The target was a bacterial construct described as a fusion of alkaline phosphatase and a chaperone DnaJ domain-containing protein, possibly represented here by a single domain. Its binding site lay mostly on strands, with contributions from loops and a helix.

Target sequence: MLPLLFTPVTKGSGGSGGSGGSGRDLRAELPLTLEEAFHGGERVVEVAGRRVSVRIPPGVREGSVIRVPGMGGQGNPPGDLLLVVRLLPH

The starting binder was an antibody Fv: VH: EVQLQQPGPVLVKPGASVRMSCKASGYDIAKSDMNWVKQSHGKSLEWIGIISPSLDYIKYNQKFKGKATLTVDTSSSTAYMELNSLTSEDSAVYYCTRTEQSSRTNEFKSYWGQGTSVTVSS VL: DVVLTQTPLSLPVNIGDQASISCKSTKSLQDINGKNFLDWYLQKPGQSPQLLIYLVSKRASGVPDRFSGSGSGTDFTLKISRVEAEDLGVYYCFQGIDTPTFGSGTKLEIK

A model of the two together, with the target as the first chain:
Amino acid sequence: MLPLLFTPVTKGSGGSGGSGGSGRDLRAELPLTLEEAFHGGERVVEVAGRRVSVRIPPGVREGSVIRVPGMGGQGNPPGDLLLVVRLLPH
Amino acid sequence: EVQLQQPGPVLVKPGASVRMSCKASGYDIAKSDMNWVKQSHGKSLEWIGIISPSLDYIKYNQKFKGKATLTVDTSSSTAYMELNSLTSEDSAVYYCTRTEQSSRTNEFKSYWGQGTSVTVSS
Amino acid sequence: DVVLTQTPLSLPVNIGDQASISCKSTKSLQDINGKNFLDWYLQKPGQSPQLLIYLVSKRASGVPDRFSGSGSGTDFTLKISRVEAEDLGVYYCFQGIDTPTFGSGTKLEIK
Repeated sequence: MLPLLFTPVTKGSGGSGGSGGSGRDLRAELPLTLEEAFHGGERVVEVAGRRVSVRIPPGVREGSVIRVPGMGGQGNPPGDLLLVVRLLPH
Repeated sequence: EVQLQQPGPVLVKPGASVRMSCKASGYDIAKSDMNWVKQSHGKSLEWIGIISPSLDYIKYNQKFKGKATLTVDTSSSTAYMELNSLTSEDSAVYYCTRTEQSSRTNEFKSYWGQGTSVTVSS
Repeated sequence: DVVLTQTPLSLPVNIGDQASISCKSTKSLQDINGKNFLDWYLQKPGQSPQLLIYLVSKRASGVPDRFSGSGSGTDFTLKISRVEAEDLGVYYCFQGIDTPTFGSGTKLEIK
């Protein structure tokens, strides 16, 4: 089983501290089965200890980006979470 | 097999600092988040914070900000927590823990170290 | 901060009894899509906590089907249909919306 891997979107706004200012966007891979990608639906993901439900549009493709507002790095306003679809082999 | 190995009990003096380890095996520590949890005698569990090496991100419970410092050494597959300015209120068992989500089934699993008992003695 | 209050604090039972534990939250744990984010952990004597139930009602791997969870919003329940000796320990509910918090704990013990 392979856990989700998350990679920061922006350089230089590292995660230590997180006090004032705008939050940075976070970029993570979202592994989906072909069935999930074809039908769409809802997926719960955990990002930095927070769980969010995410709607998957039907027909998403390899490399599709799903933006989840406000679920990125902490700040005012918080950044967004960008989920990059990775299709699992059938 | 995923394992989180923590050291045995430690006795420390008030005002000192302590740094405890959480050695990870069975997965790549650089690609996962690590949480720390405090359990005081006769009290519930308290979340201290999370460190995410892949996101270059740390979040602390406000109660522990300034008290705890979380780091990860990816070359040794070890997470660390340092507690400073120790008082008797810091006496507790401290756990490292992680959650993983299966890519194919979306199931969650939780892994916990065995805990490090810290006793702050005057 | 979200406070999770469990009742009872202590639950003495006989083997084979049904057990029921309540968790009440000061804030709704339901998101805009209707999903509720509430987990249950068991800490057996001398052990670390272990995940029992996630997302209100989903059993973690290896958890027997005598454990069931239910609820929504602010009110959640864990039930054990027939208590076995291996079920003894302290049960905690848990939420991770903003600052993660654990419930006050319920000790399941034999009469």

Every binding outcome and structure described here came from computation rather than experiment. Numbering runs sequentially along each chain, not by an antibody scheme, and binder residues are labelled heavy or light. Each mutant was built on the current lead, initially the starting Fv, and compared with it.

With heavy F108H, the binder was predicted to grip the target far worse. The CDR-H3 phenylalanine had rested against target strand residues V44 and R51, whereas the mutant could not be placed reliably. Histidine is smaller and more polar, which suggested a need for a large hydrophobic ring.

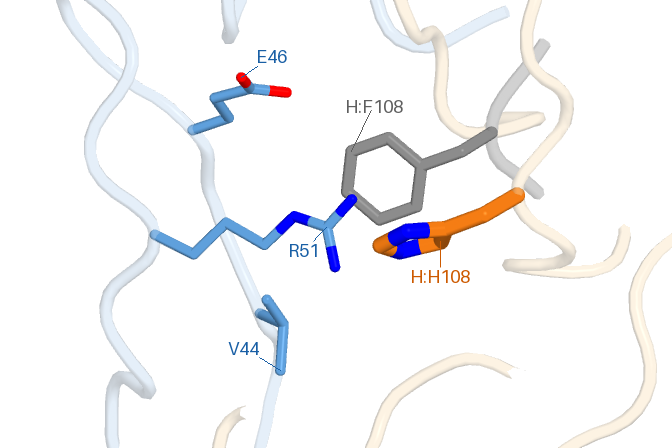
Heavy F108H is shown near target V44, E46 and R51, with the old side chain gray, the new one orange and target residues blue. Only one of the repeated predictions is pictured each time, with dashes for its possible hydrogen bonds; the discussion ignores those that don't recur across predictions.

With heavy K31R and Y57I, the modelled association seemed to improve. In CDR-H1, lysine had lain against target L5, while arginine only grazed L4 and F6. In CDR-H2, isoleucine traded tyrosine's contacts with target A48 and Q74 for L26, a natural aliphatic partner. Heavy K59 also gained a hydrogen bond to the target A48 backbone. Neither edit could be credited alone, and both entered the current lead.

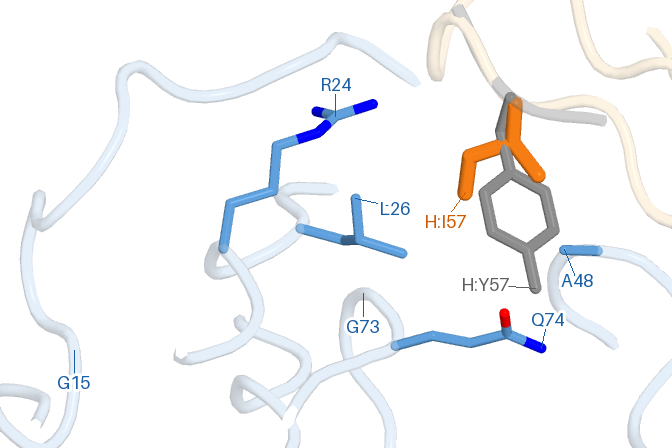
Heavy Y57I is shown with target R24, L26, A48 and Q74.

Heavy R98L with light Y54I weakened predicted binding. Heavy position 98 in CDR-H3 made no lasting target contact with either side chain, and light framework position 54 only brushed target R51 before and after. Heavy F108 lost its packing on R51, so the harm may have come indirectly, through altered support for CDR-H3.

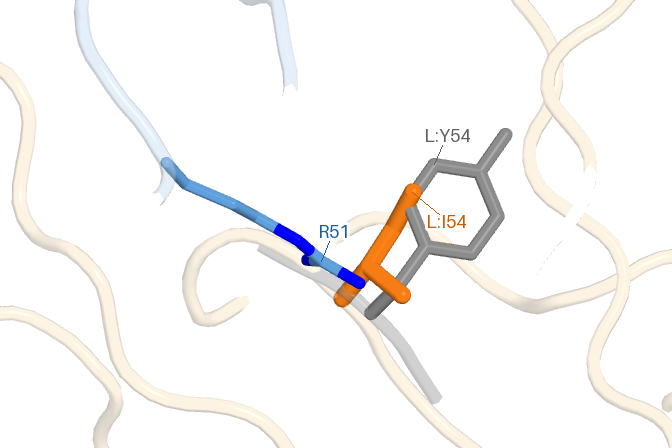
Light Y54I is shown with target R51.

In the mutant with heavy S103E and F108W, the computed bond with the target was about as strong as in the current lead. The CDR-H3 glutamate kept serine's contact with target P31 and added a salt bridge to R86. Tryptophan retained target R51 and also covered V44, consistent with a large aromatic suiting that spot. The extra contacts brought no clear benefit, and neither edit was kept.

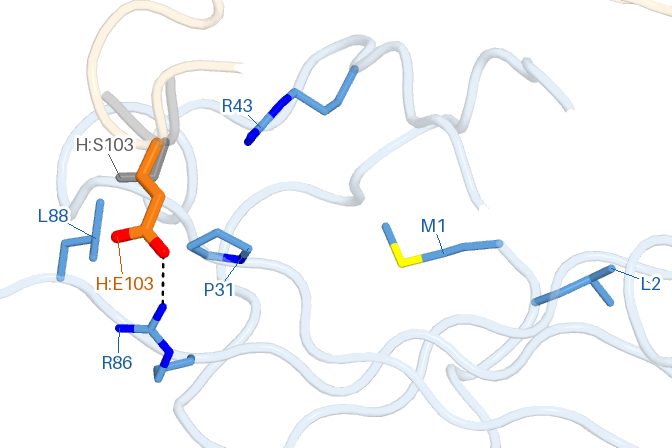
Heavy S103E is shown with target P31, R86 and L88.

The mutant combining heavy I57N with light N33L, F37S and Y54F showed poorer predicted binding. In CDR-L1, light F37 had spanned target V44, R51, V52 and S53, but serine reached only R51. Light L33 packed along the target but could not repeat asparagine's hydrogen bonds to E42 and R55. Heavy N57 merely skimmed target L26, and light F54 had no stable contact. Lost hydrophobic cover and lost hydrogen bonds were both plausible causes.

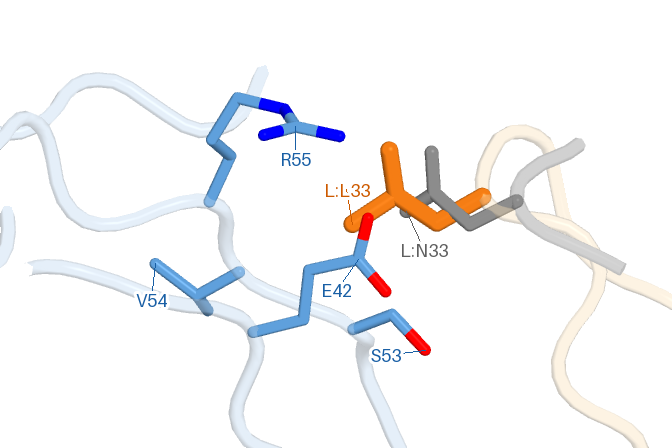
Light N33L is shown with target E42, S53, V54 and R55.

After heavy R104T, the binder was expected to bind much as before. The CDR-H3 arginine had touched target L88 and hydrogen-bonded to the P89 backbone. Threonine instead met target P31 and bonded to R43 through its own backbone. The exchange appeared roughly even, and arginine stayed.

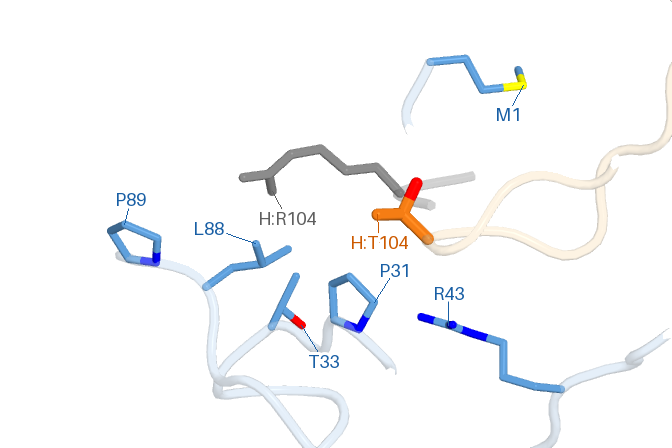
Heavy R104T is shown with target P31, R43, L88 and P89.

With light F37R, the binder was predicted to grip the target worse. The ring's broad contact with the strands gave way to an arginine beside target R50, and the binder shifted position. Like-charge repulsion may have contributed, although the earlier serine mutant suggested that losing the ring was itself costly.

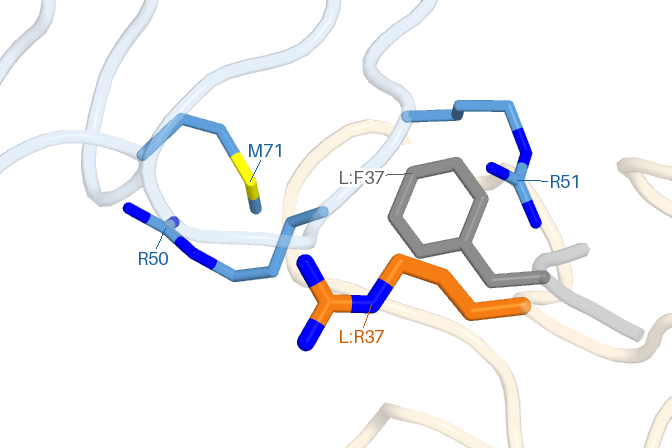
Light F37R is shown with target R50, R51 and M71, the old binder overlaid on the new pose.

With heavy F108V and light N33S, the modelled association seemed to deteriorate sharply. Heavy F108 had leaned on target R51, and light N33 had hydrogen-bonded to target E42 and R55. No dependable complex emerged to reveal new contacts. The result fitted a need for the heavy-chain ring without isolating it.

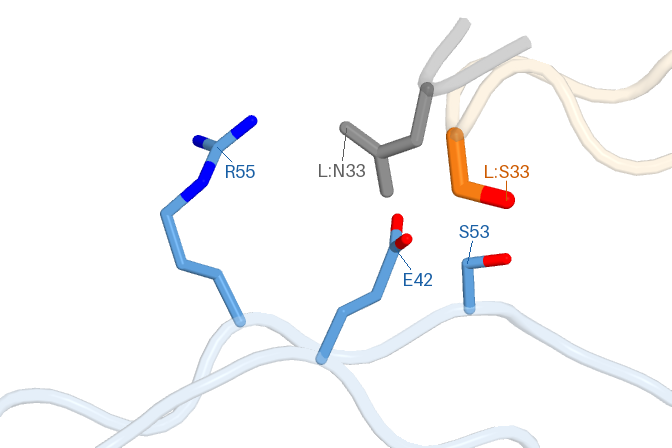
Light N33S is shown with target E42, S53 and R55, overlaid on the earlier pose.

Heavy S102G and F108K with light D31N and L55F greatly weakened predicted binding, again leaving the binder's placement uncertain. Previously, light D31 had hydrogen-bonded to target S53, light L55 had touched target V44, and heavy S102 had lacked a steady partner. Lysine replaced the ring beside target R51 with a like charge, a likely liability, though the other edits could also have mattered.

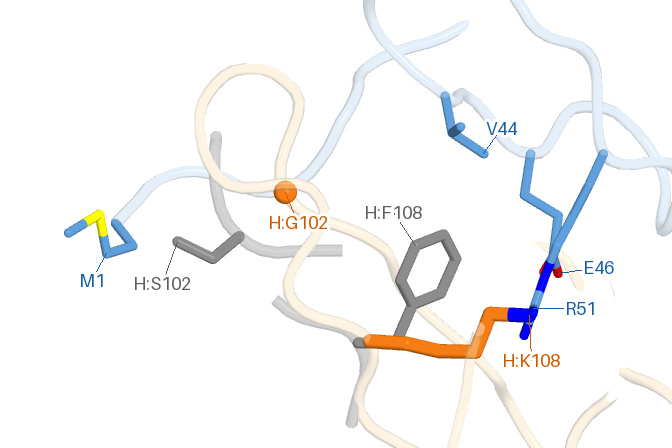
Heavy F108K and S102G are shown with target M1, V44, E46 and R51, overlaid on the earlier pose.

In the heavy N106D mutant, the computed bond with the target was stronger than in the current lead. Asparagine had packed against target R43 and hydrogen-bonded to it, whereas aspartate lay against V44 and bonded to its backbone. Elsewhere in CDR-H3, heavy E100 reached target M1 and heavy Q101 paired backbones with target L4. A carboxylate is a good acceptor for a backbone amide and may have seated the loop better. The edit was carried forward.

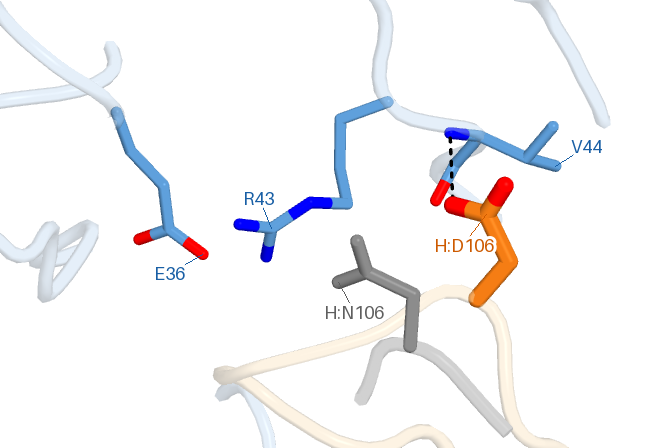
Heavy N106D is shown with target E36, R43 and V44.

The mutant with heavy I58E and D106M plus light D39Y and I97M showed far poorer predicted binding. Heavy M106 gave up the hydrogen bond to target V44, and light Y39 touched target L4 where aspartate had formed a salt bridge with R51. Heavy position 58 and light position 97 made at most glancing contact before or after. The binder shifted, plausibly because both aspartate anchors were gone.

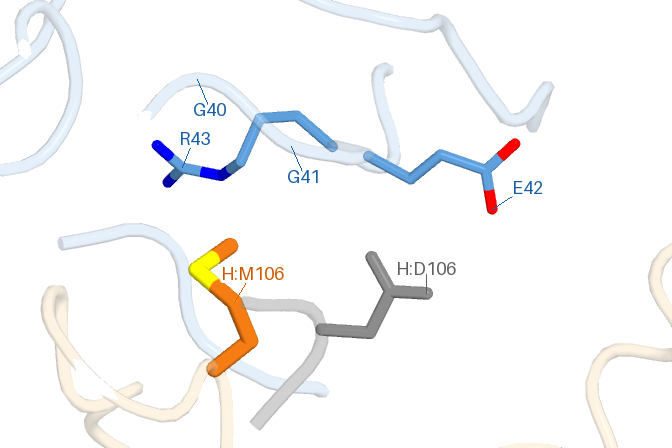
Heavy D106M is shown with target G40, E42 and R43, the old binder overlaid on the new pose.

After light K35F, the modelled binder likely bound as before. This CDR-L1 phenylalanine kept lysine's contacts with target V44 and S53 and added E42. However, light N33 lost its hydrogen bond to the target S53 backbone and light F37 lost its packing on S53, perhaps cancelling the gain. The current lead stood.

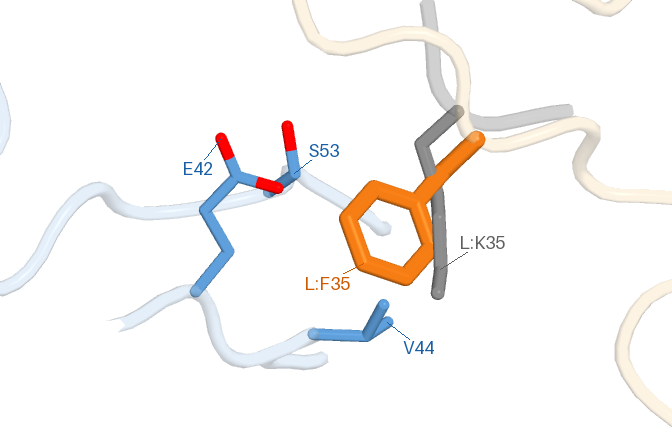
Light K35F is shown with target E42, V44 and S53.

With heavy D33S and light K35F, L38V and G96N, the binder was predicted to grip the target better. In CDR-L3, glycine had only grazed target G49, R50 and R51. Asparagine hydrogen-bonded to target E46 and the G49 backbone, and both packed against R51 and paired backbones with it. Heavy S33 lost aspartate's bond to the target A48 backbone, light F35 behaved as before, and light position 38 still lacked steady contact. Since light K35F alone had been neutral, light G96N seemed the likeliest contributor, but it was not isolated. All four edits joined the current lead.

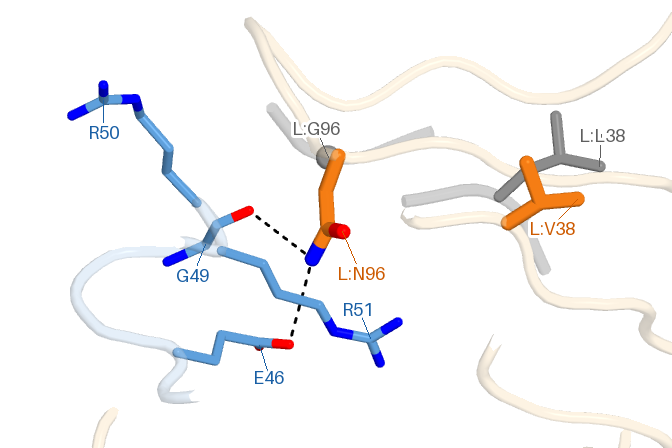
Light G96N and L38V are shown with target E46, G49, R50 and R51.

With heavy I57T, S103G and F108M plus light N33E, the modelled association seemed to deteriorate greatly. Heavy S103 had hydrogen-bonded to target L2 and R43 and nestled against L4 and P31, while glycine hardly reached the target. Heavy M108 kept target R51 but lost V44 and E46, and heavy T57 lost target A48. Light E33 gained a salt bridge to target R55 but sat near the like-charged E42. Any of these changes could have contributed.

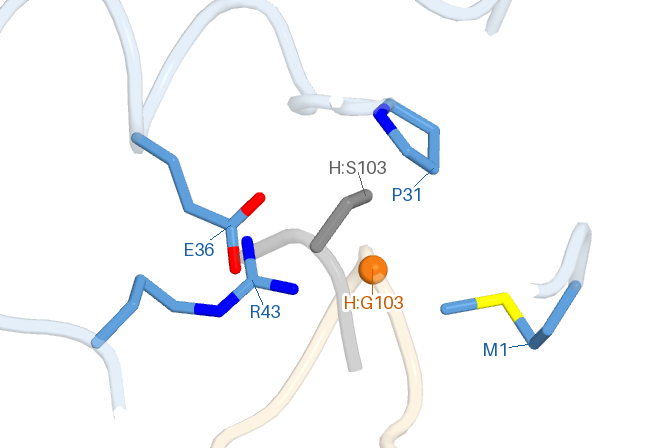
Heavy S103G is shown with target M1, P31, E36 and R43, the old binder overlaid on the new pose.

Heavy D106G had essentially no effect on predicted binding. Glycine lost both the packing and the backbone hydrogen bond at target V44, so the contacts did not explain the result. It also tempered the earlier reading of this aspartate as an anchor, since it was dispensable in this background. The edit was not adopted.

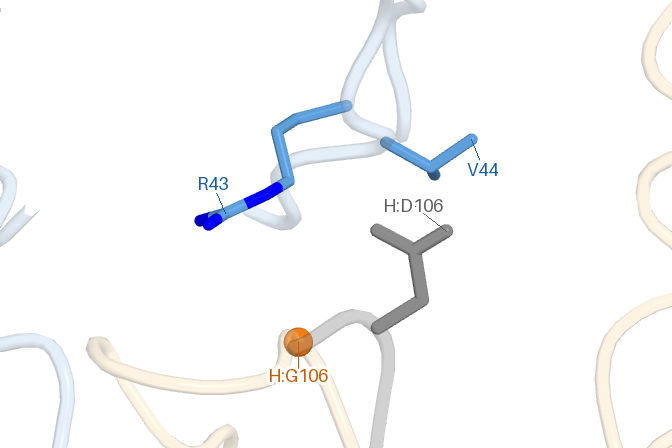
Heavy D106G is shown with target R43 and V44.

The best design overall carried heavy K31R, D33S, Y57I and N106D with light K35F, L38V and G96N. It was predicted to bind far better than the starting Fv, through a confidently modelled interface.

Final sequence: VH: EVQLQQPGPVLVKPGASVRMSCKASGYDIARSSMNWVKQSHGKSLEWIGIISPSLDIIKYNQKFKGKATLTVDTSSSTAYMELNSLTSEDSAVYYCTRTEQSSRTDEFKSYWGQGTSVTVSS VL: DVVLTQTPLSLPVNIGDQASISCKSTKSLQDINGFNFVDWYLQKPGQSPQLLIYLVSKRASGVPDRFSGSGSGTDFTLKISRVEAEDLGVYYCFQNIDTPTFGSGTKLEIK

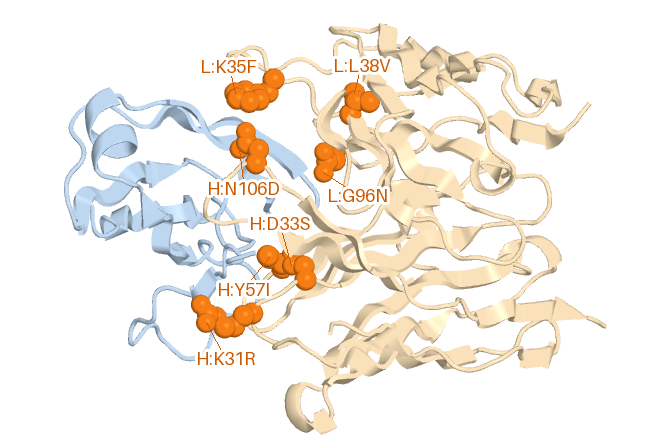
The whole final complex is shown with the target pale blue, the binder pale orange and side chains that differ from the start as orange spheres.

The predictions favored a binder that surrounded target V44 and R51. That meant large hydrophobic aromatics at heavy 108 and light 37, the positions with the clearest single-edit evidence. It probably also meant an acid at light 39 to pair with target R51, and a hydrogen-bonding amide at light 96 to reach target E46 and G49. Around this core, polar light D31 and N33 engaged target S53, heavy Q101 and S103 bonded to the target's N-terminal backbone, and aliphatic heavy L55 and I57 covered target F6, L26 and A48.

Heavy 104 and light 35 tolerated the substitutions tried. At heavy 106, aspartate was favored over asparagine, although glycine later served about as well. The predictions argued against smaller or nonaromatic residues at heavy 108 and against a positive charge at light 37 near target R50. They also gave no reason to pursue added contacts for their own sake.